Side-chain swaps in a nanobody designed against an MGMT family protein

Target, an MGMT family protein from Actinomycetota: MSRSTTLEQILTIVESIPAGRVTTYGSIADHVEGASARSVGHTLRTDGHEAPWWRVVNASGRPAPGVEQAARRHFSAEHTPLVEHGDGTYSVDLGAAMWQVSEGGGVDLGNRERIAATP

Starting nanobody, numbered sequentially rather than by an antibody scheme: QVQLQESGGGLVQPGGSLRLSCAASGSLSSSNIMGWYRQTPGNQRELVATILSFGLTVYADSLKGRFTISRENAENTVYLQMNSLKPEDTAIYYCKYSALESRSRFQDYWGQGTQVTVSS

Modelled complex:
């Protein structure tokens, strides 16, 4: 039996995502028993307002519908790499910004110069 | 309501090792994040490593392989094993405890910091 709820585990993982980095709803769900990408998204919409919710995106690097502009302000402040699209939308550059949730072994992505060069 | 007691810093030669520890006490949460940040004068604190109460870890990219964070079960104590130390690792190392307080808000607590000096 877990000492914390699924909701608490989801929010705790989200809180741990470094500034300038992102992960996906599915990646979080893979590390939380009883969670799915959909339920992670629901948790963030209903209970994630004080958490760094913008650091969780879909597999295409896009924020949840309806919060794209709010998320953009956060990404700008954190210097998260973005890809601008011709239709006026954007996505996070996952190749540069993806953070993988790890168990006991540490972070498996390394691009220290981009993260450390944040002004 | 949360107190952090850090230890294990000091002076070490390049290539040496240190083990930092941080014990949390007070009104502790079952869902929390503990870990280490470091700071040099004139710079922002930077992540070194954190470990979630259910075992997941986060490391700064450049430090993986040299530093290992671990956590004692029921003791609310985290350790940072620092190996192959270099002069650029010289900094004040701060323990941080973060826990969900209410309405999805995390409350942060910081230790007083412990100096690590790697002299060349």
């Amino acid at each position: 039996m877990s000492r914390s709820t699924t909701l608490e585990q989801i929010l705790t993982i989200v809180e741990s995502i470094p500034a300038g980095r992102v992960t996906t709803y599915g990646s979080i769900a893979d590390h939380v028993e009883g969670a799915s990408a959909r339920s992670v998204g629901h948790t963030l919409r209903t209970d994630g307002h004080e958490a760094p919710w913008w650091r969780v995106v879909n597999a295409s690097g896009r924020p949840a519908p309806g919060v794209e502009q709010a998320a953009r302000r956060h990404f700008s402040a954190e210097h998260t790499p973005l890809v601008e699209h011709g239709d006026g939308t954007y996505s996070v550059d996952l190749g540069a910004a993806m953070w993988q949730v790890s168990e006991g072994g540490g972070v498996d992505l390394g691009n220290r110069e981009r993260i450390a060069a944040t002004p | 309501q949360v107190q952090l007691q850090e230890s294990g810093g000091g002076l070490v030669q390049p290539g040496g090792s240190l083990r930092l520890s941080c014990a949390a006490s007070g009104s502790l949460s079952s869902s929390n994040i503990m870990g280490w940040y470091r700071q040099t004068p004139g710079n922002q604190r930077e992540l070194v490593a954190t470990i979630l109460s259910f075992g997941l870890t986060v490391y700064a990219d450049s430090l993986k392989g040299r530093f290992t964070i671990s956590r004692e079960n029921a003791e609310n104590t985290v350790y940072l094993q620092m190996n192959s130390l270099k002069p650029e690792d010289t900094a004040i190392y701060y323990c941080k405890y973060s826990a969900l307080e209410s309405r999805s808000r995390f409350q942060d607590y910081w230790g007083q910091g412990t100096q690590v000096t790697v002299s060349s």

All structures here are predicted, and the binding outcomes are computed from them, not measured.

Variant 1. Leu100Phe/Ser104Thr weakens predicted affinity relative to the starting design. In CDR3, Leu100 lies against target Glu8 and Leu11, whereas phenylalanine keeps only Leu11. Ser104 hydrogen-bonds to the backbone of target Asp47, which threonine only grazes. The binder shifts, its Arg105 loses a salt bridge to target Glu50, and its Phe54 leaves target Thr12. These losses plausibly explain the decline, and the starting design remains the running best.

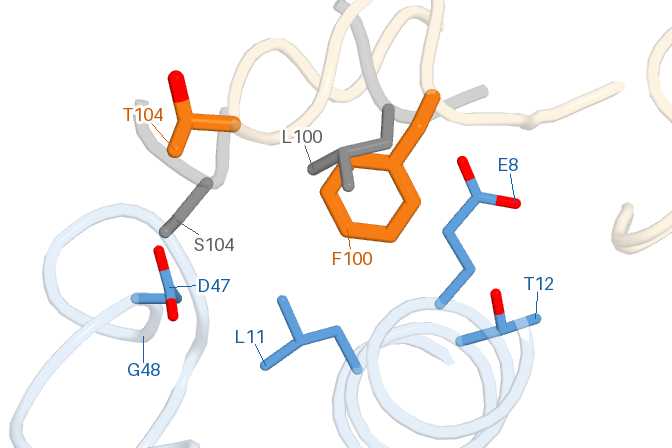
Leu100Phe/Ser104Thr near target Glu8, Leu11 and Asp47, with old side chains gray, new ones orange and target residues blue. Dashes in these pictures mark polar contacts in a single prediction; only those that persist from model to model count as bonds in the text.

Variant 2. Introduced into this binder, Leu52Phe/Thr57Arg is a predicted setback. In CDR2, Phe52 keeps the leucine's contacts with target Thr12 and Ile13 and adds Ser16. Arg57, however, lacks the threonine's backbone hydrogen bond to target Ser102. As the pose moves, binder Gly55 loses its backbone bond to target Gly104, and binder Ile33 leaves target Glu15 and Ser16. The added contact apparently cannot offset the disrupted backbone pairing.

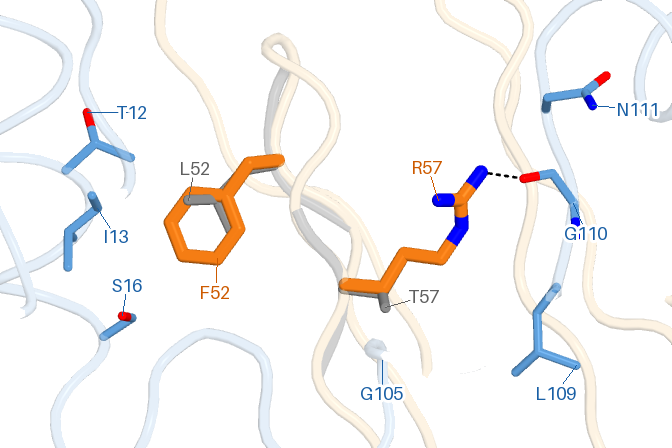
Leu52Phe/Thr57Arg near target Thr12, Ile13, Ser16 and Gly105, with the old binder superposed on the new pose.

Variant 3. Ser31Arg/Arg105Tyr greatly hurts predicted binding. Ser31 in CDR1 hydrogen-bonds to target Thr12, and Arg105 in CDR3 pairs with target Glu50. Arginine is much bulkier than serine, and tyrosine cannot supply a positive charge. Either swap could be responsible, since the variant has no reliable modelled placement to inspect.

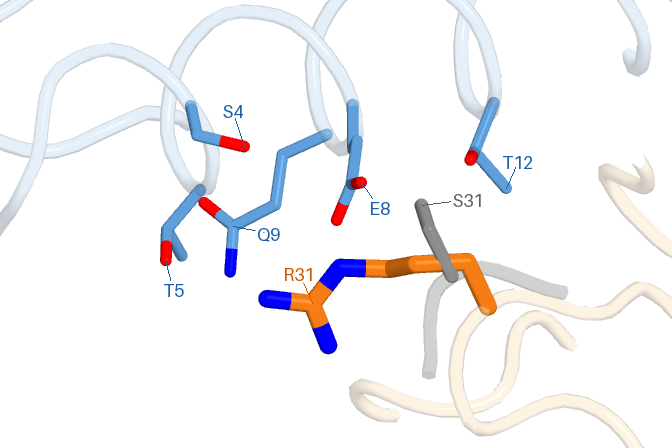
Ser31Arg beside target Glu8, Gln9 and Thr12.

Variant 4. Consider Ile33Pro/Phe106Met, which is expected to worsen binding sharply. Ile33 in CDR1 covers target Thr12, Glu15 and Ser16, while Phe106 in CDR3 covers Leu11, Thr12 and Glu15 on the same helix. Proline constrains the backbone, and methionine replaces a flat ring with a flexible chain. Both could loosen the fit, though the modelled complex is too uncertain to show how.

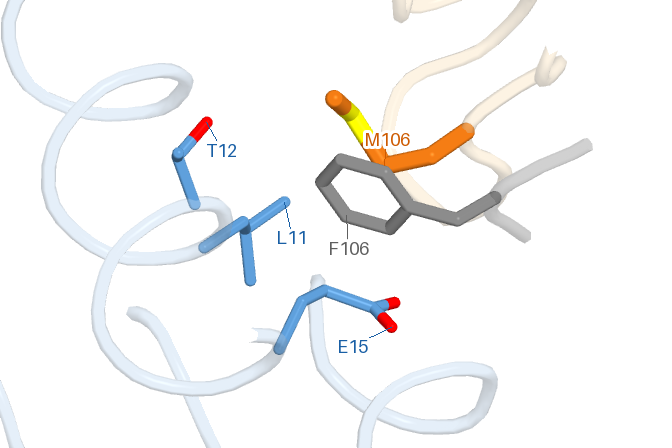
Phe106Met beside target Leu11, Thr12 and Glu15.

Variant 5. Asn32Gln/Leu100Ile leaves predicted affinity about as it is. Binder residue 32 in CDR1 only brushes target Thr12 in either form. Ile100 keeps target Glu8 but gives up Leu11, and a shift in pose moves the hydrogen bond of binder Ser31 from target Thr12 to Glu8. These conservative swaps seem to trade comparable contacts, and they are not carried forward.

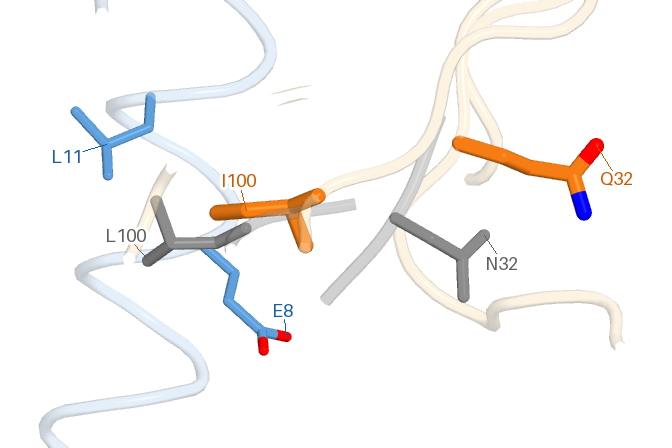
Asn32Gln/Leu100Ile with target Glu8 and Leu11.

Variant 6. In this binder, Ser104Asn/Phe106Asn is a major setback for predicted binding. It alters the serine that bonds to the backbone of target Asp47 and removes the ring lying over target Leu11, Thr12 and Glu15. Asparagine can still form hydrogen bonds but offers little nonpolar surface, so it seems a poor substitute for the ring. No dependable pose emerges.

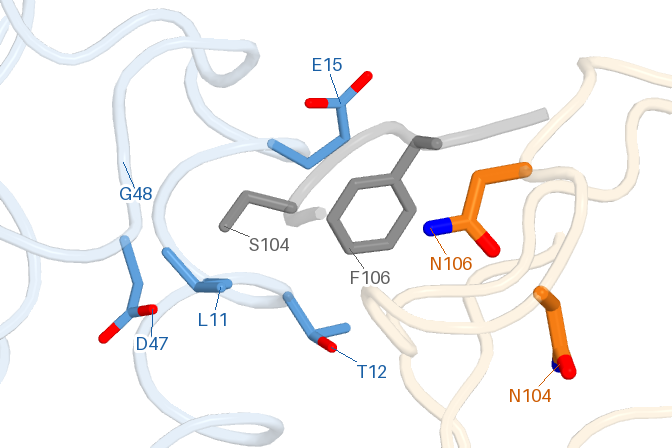
Ser104Asn/Phe106Asn superposed on the earlier pose, near target Leu11, Thr12, Glu15 and Asp47.

Variant 7. Leu52Lys/Ser104Lys hurts modelled binding severely. Long, charged side chains replace the leucine against target Thr12 and Ile13 and the serine beside target Asp47. The cost of partly burying a charge may outweigh any attraction to nearby acidic residues, but the variant's placement is too doubtful to confirm this.

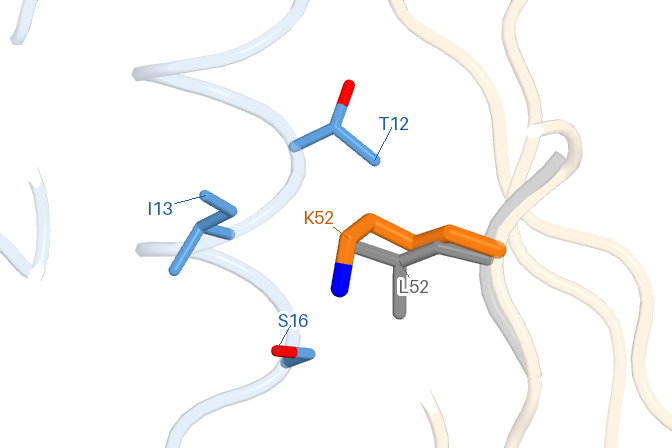
Leu52Lys superposed on the earlier pose, beside target Thr12, Ile13 and Ser16.

Variant 8. Consider Phe54Ile/Ser104Met, which is expected to improve binding. In CDR2, Ile54 retains the phenylalanine's contacts with target Gln9 and Ile13 but releases Thr12. Met104 exchanges the serine's hydrogen bond for packing against target Leu7 and Asp47. The pose adjusts, and binder Ser31 loses its bond to target Thr12. Reaching the nonpolar Leu7 may outweigh these losses, although neither swap is tested alone. This variant becomes the running best.

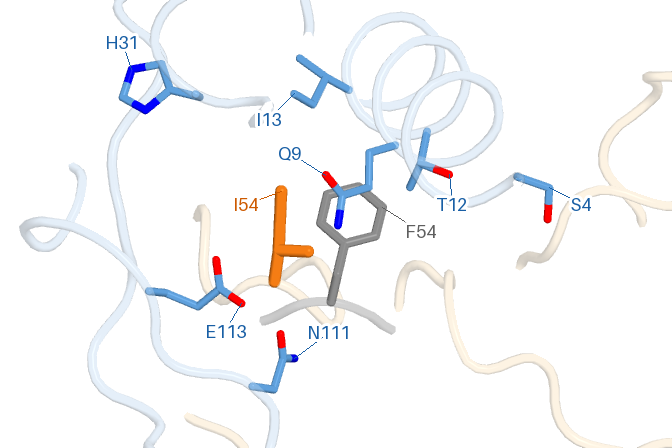
Phe54Ile near target Gln9, Thr12, Ile13 and His31.

Variant 9. Leu52Met/Ile54Arg weakens predicted affinity relative to variant 8. The binder adopts a different pose, in which residue 52 moves from target Thr12, Ile13 and Ser16 to Glu8 and Leu11. Residue 54 abandons target Gln9 and Ile13 to form salt bridges with Glu15 and Glu50. Those charge pairs apparently do not compensate for losing the original CDR2 fit.

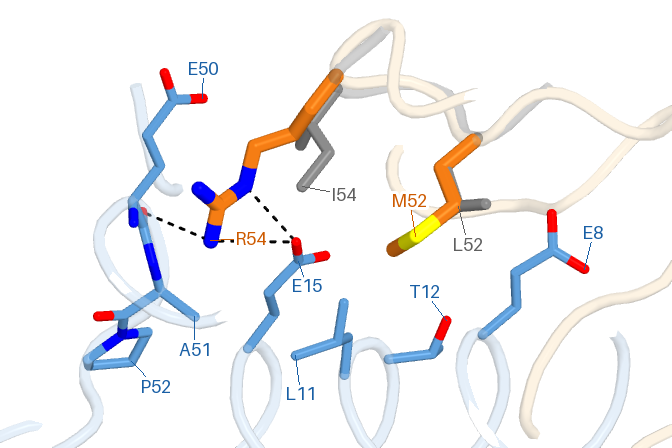
Leu52Met/Ile54Arg near target Glu8, Leu11, Glu15 and Glu50, with the old binder superposed on the new pose.

Variant 10. Introduced into the running best, Ser53His/Phe106Lys is a large predicted setback. Ser53 in CDR2 has no consistent target contact, so suspicion falls mainly on the loss of Phe106. Lysine could in principle pair with target Glu15, but it lacks a broad face to cover Leu11 and Thr12. The prediction yields no trustworthy complex.

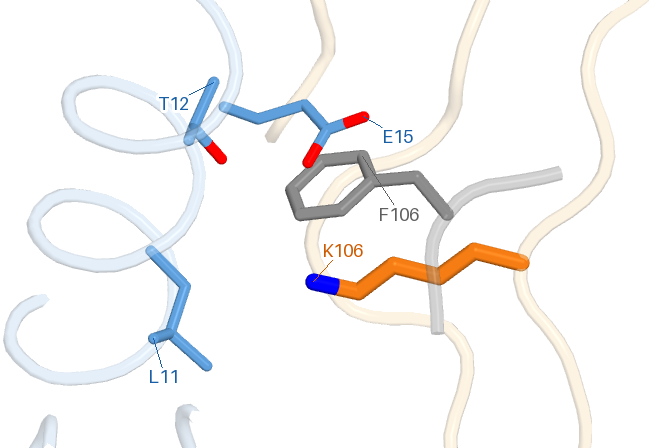
Phe106Lys superposed on the earlier pose, beside target Leu11, Thr12 and Glu15.

Variant 11. Gly55Lys/Phe106Ser does great harm to predicted binding, and the binder cannot be placed reliably. Gly55 pairs through its backbone with target Gly104, an interaction that lysine could in principle retain. Serine is far too small to fill the space Phe106 occupies on the target helix. The missing ring could suffice to explain the result, so little can be concluded about Lys55.

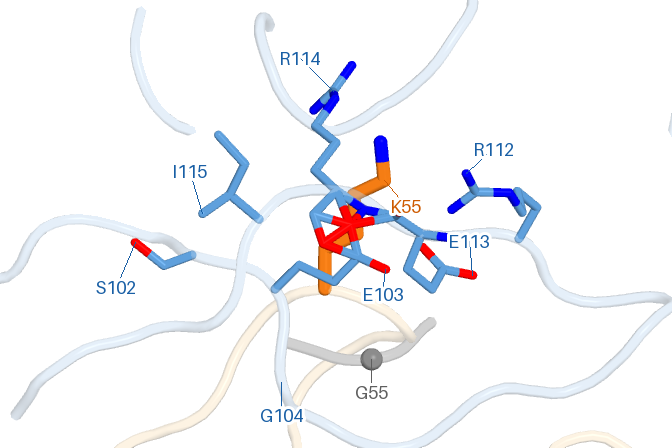
Gly55Lys superposed on the earlier pose, near target Ser102, Glu103 and Gly104.

Variant 12. Consider Leu52Val/Leu56Asn, which is expected to worsen binding. Leu56 in CDR2 nestles among target Ile13, His31, Val101 and Ser102, a partly nonpolar site suited to leucine. The variant docks differently: Asn56 touches target Leu11 and bonds to the backbone of Asp47, while Val52 leaves target Thr12, Ile13 and Ser16 for Glu8. Losing the leucine anchor at 56 may favor this relocation.

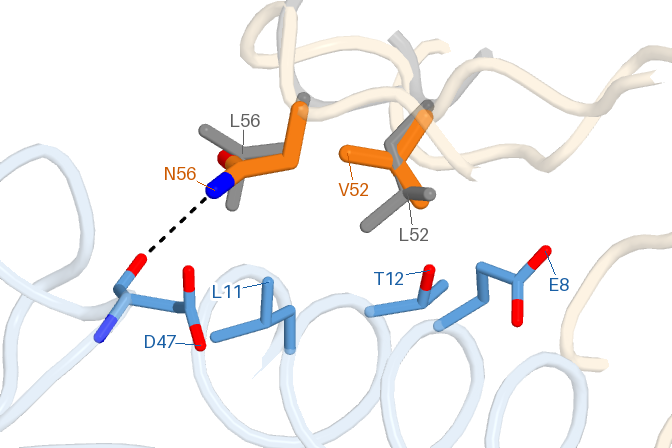
Leu52Val/Leu56Asn near target Glu8, Leu11 and Asp47, with the old binder superposed on the new pose.

Variant 13. Ile33Thr/Phe106Asn greatly weakens predicted affinity. Both binder positions face target Thr12 and Glu15, and both become smaller and more polar. This probably strips nonpolar cover from the helix, though no credible pose is available. As in variant 6, the effect of Asn106 cannot be separated from that of its companion swap.

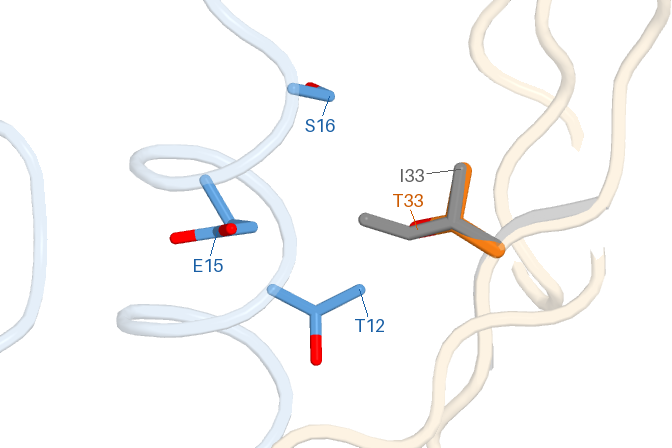
Ile33Thr superposed on the earlier pose, beside target Thr12, Glu15 and Ser16.

Variant 14. In this binder, Leu52Asn/Gly55Asn is a large improvement for predicted binding. Asn52 gives up the leucine's contact with target Ile13, stays against Thr12 and hydrogen-bonds to Ser16. A compact, neutral amide appears to suit these hydroxyl-bearing neighbors. Asn55 preserves the backbone pairing with target Gly104 and adds packing and further hydrogen bonding there.

The pose also shifts. Binder Arg71 pairs backbones with target Val107, binder Met104 trades target Asp47 for Leu11, and binder Ile33 leaves target Thr12. The gain cannot be assigned to either asparagine alone, and both join the running best.

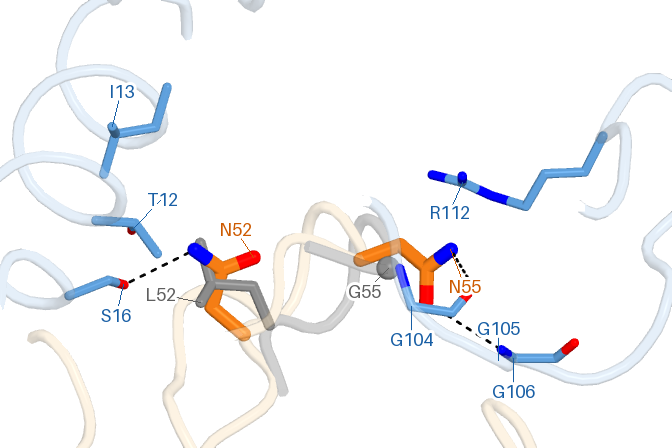
Leu52Asn/Gly55Asn near target Thr12, Ile13, Ser16 and Gly104.

Variant 15. Thr57Asn/Phe106Ser badly hurts predicted binding relative to variant 14. Thr57 hydrogen-bonds to the backbone of target Ser102, which asparagine might also manage, but Ser106 again removes the ring from target Leu11, Thr12 and Glu15. The pose becomes indeterminate, suggesting that the remodelled CDR2 cannot make up for that loss.

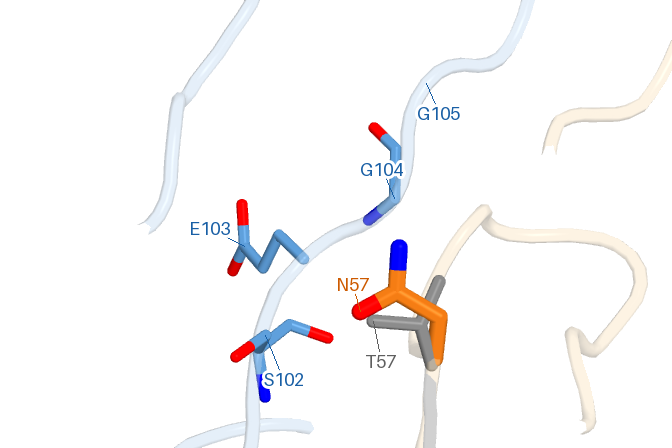
Thr57Asn superposed on the earlier pose, near target Ser102, Glu103 and Gly104.

Variant 16. Consider Ile54Gln/Arg105Val, which is expected to make binding far worse. Glutamine puts a polar group where Ile54 meets target Gln9 and Ile13, and valine cannot form the salt bridge to target Glu50. No convincing complex is obtained. The result echoes variant 3, which also removes Arg105, although either swap may contribute.

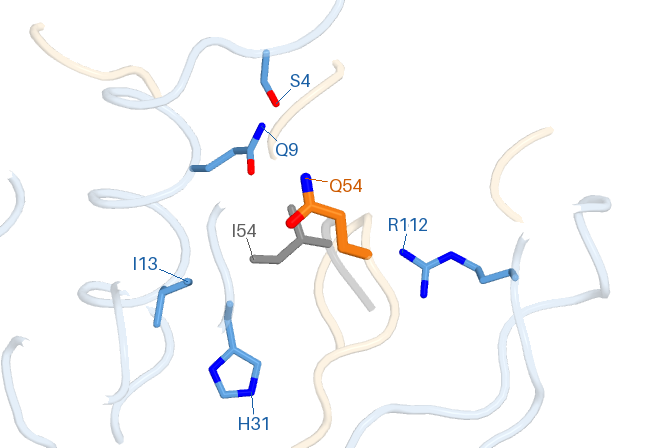
Ile54Gln superposed on the earlier pose, near target Gln9, Ile13 and His31.

Variant 17. Thr57Leu/Val58Ser improves predicted affinity. In CDR2, Leu57 loses the threonine's additional hydrogen bond but keeps the backbone pairing with target Ser102 and rests against Gly104 and Ala116. Ser58 gives up the valine's contact with target Pro18, stays against Trp99 and gains a hydrogen bond to it. Binder Arg71 loses its link to target Val107. The new packing and polar contact together seem to outweigh the losses, and both swaps are kept.

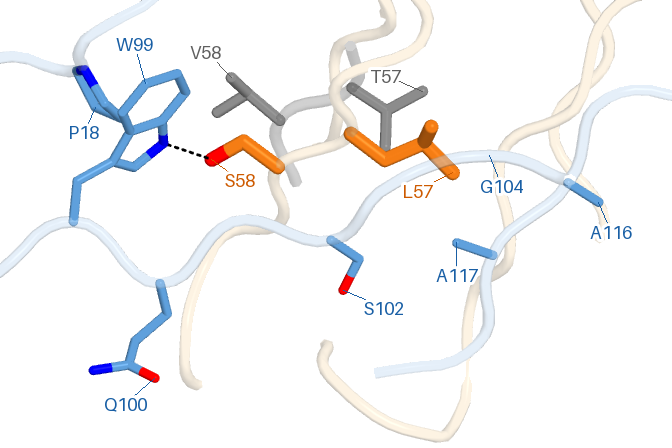
Thr57Leu/Val58Ser near target Pro18, Trp99, Ser102, Gly104 and Ala116.

Variant 17 is the overall best, carrying Leu52Asn/Phe54Ile/Gly55Asn/Thr57Leu/Val58Ser/Ser104Met. Its interface is modelled with confidence, and its predicted binding is far better than that of the starting design.

Final nanobody: QVQLQESGGGLVQPGGSLRLSCAASGSLSSSNIMGWYRQTPGNQRELVATINSINLLSYADSLKGRFTISRENAENTVYLQMNSLKPEDTAIYYCKYSALESRMRFQDYWGQGTQVTVSS

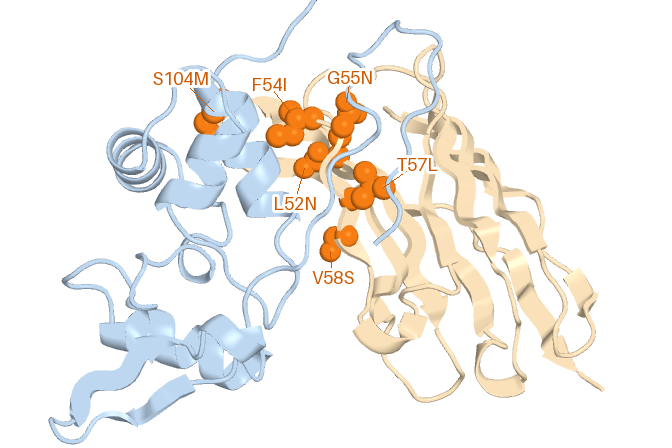
The final complex, with the target pale blue, the binder pale orange and side chains that differ from the start as orange spheres.

The predictions favor a binder that covers the target helix from Leu7 to Ser16 with mostly nonpolar side chains: Ile33, Ile54, Leu100, Met104 and Phe106. Leu56 extends this cover to target His31 and Val101. Because every swap is tested in a pair, the preferences at individual positions remain inferences.

Compact, neutral polar residues are favored where they find a partner, with binder Asn52 at target Ser16 and binder Ser58 at target Trp99. Binder Asn55 and Leu57 maintain backbone pairing with target Gly104 and Ser102, and the leucine adds packing against Ala116. The favored charge pairs are binder Arg105 with target Glu50 and framework Asp61 with target Arg21, though the latter is never varied.

Above all, the predictions favor keeping Phe106 and Arg105, since every variant replacing either fares far worse. They also argue against polar replacements for Ile54 or Leu56, against added lysines or arginines at the CDR2 positions tried, and against swaps that move CDR2 off its backbone partners, even when new salt bridges form.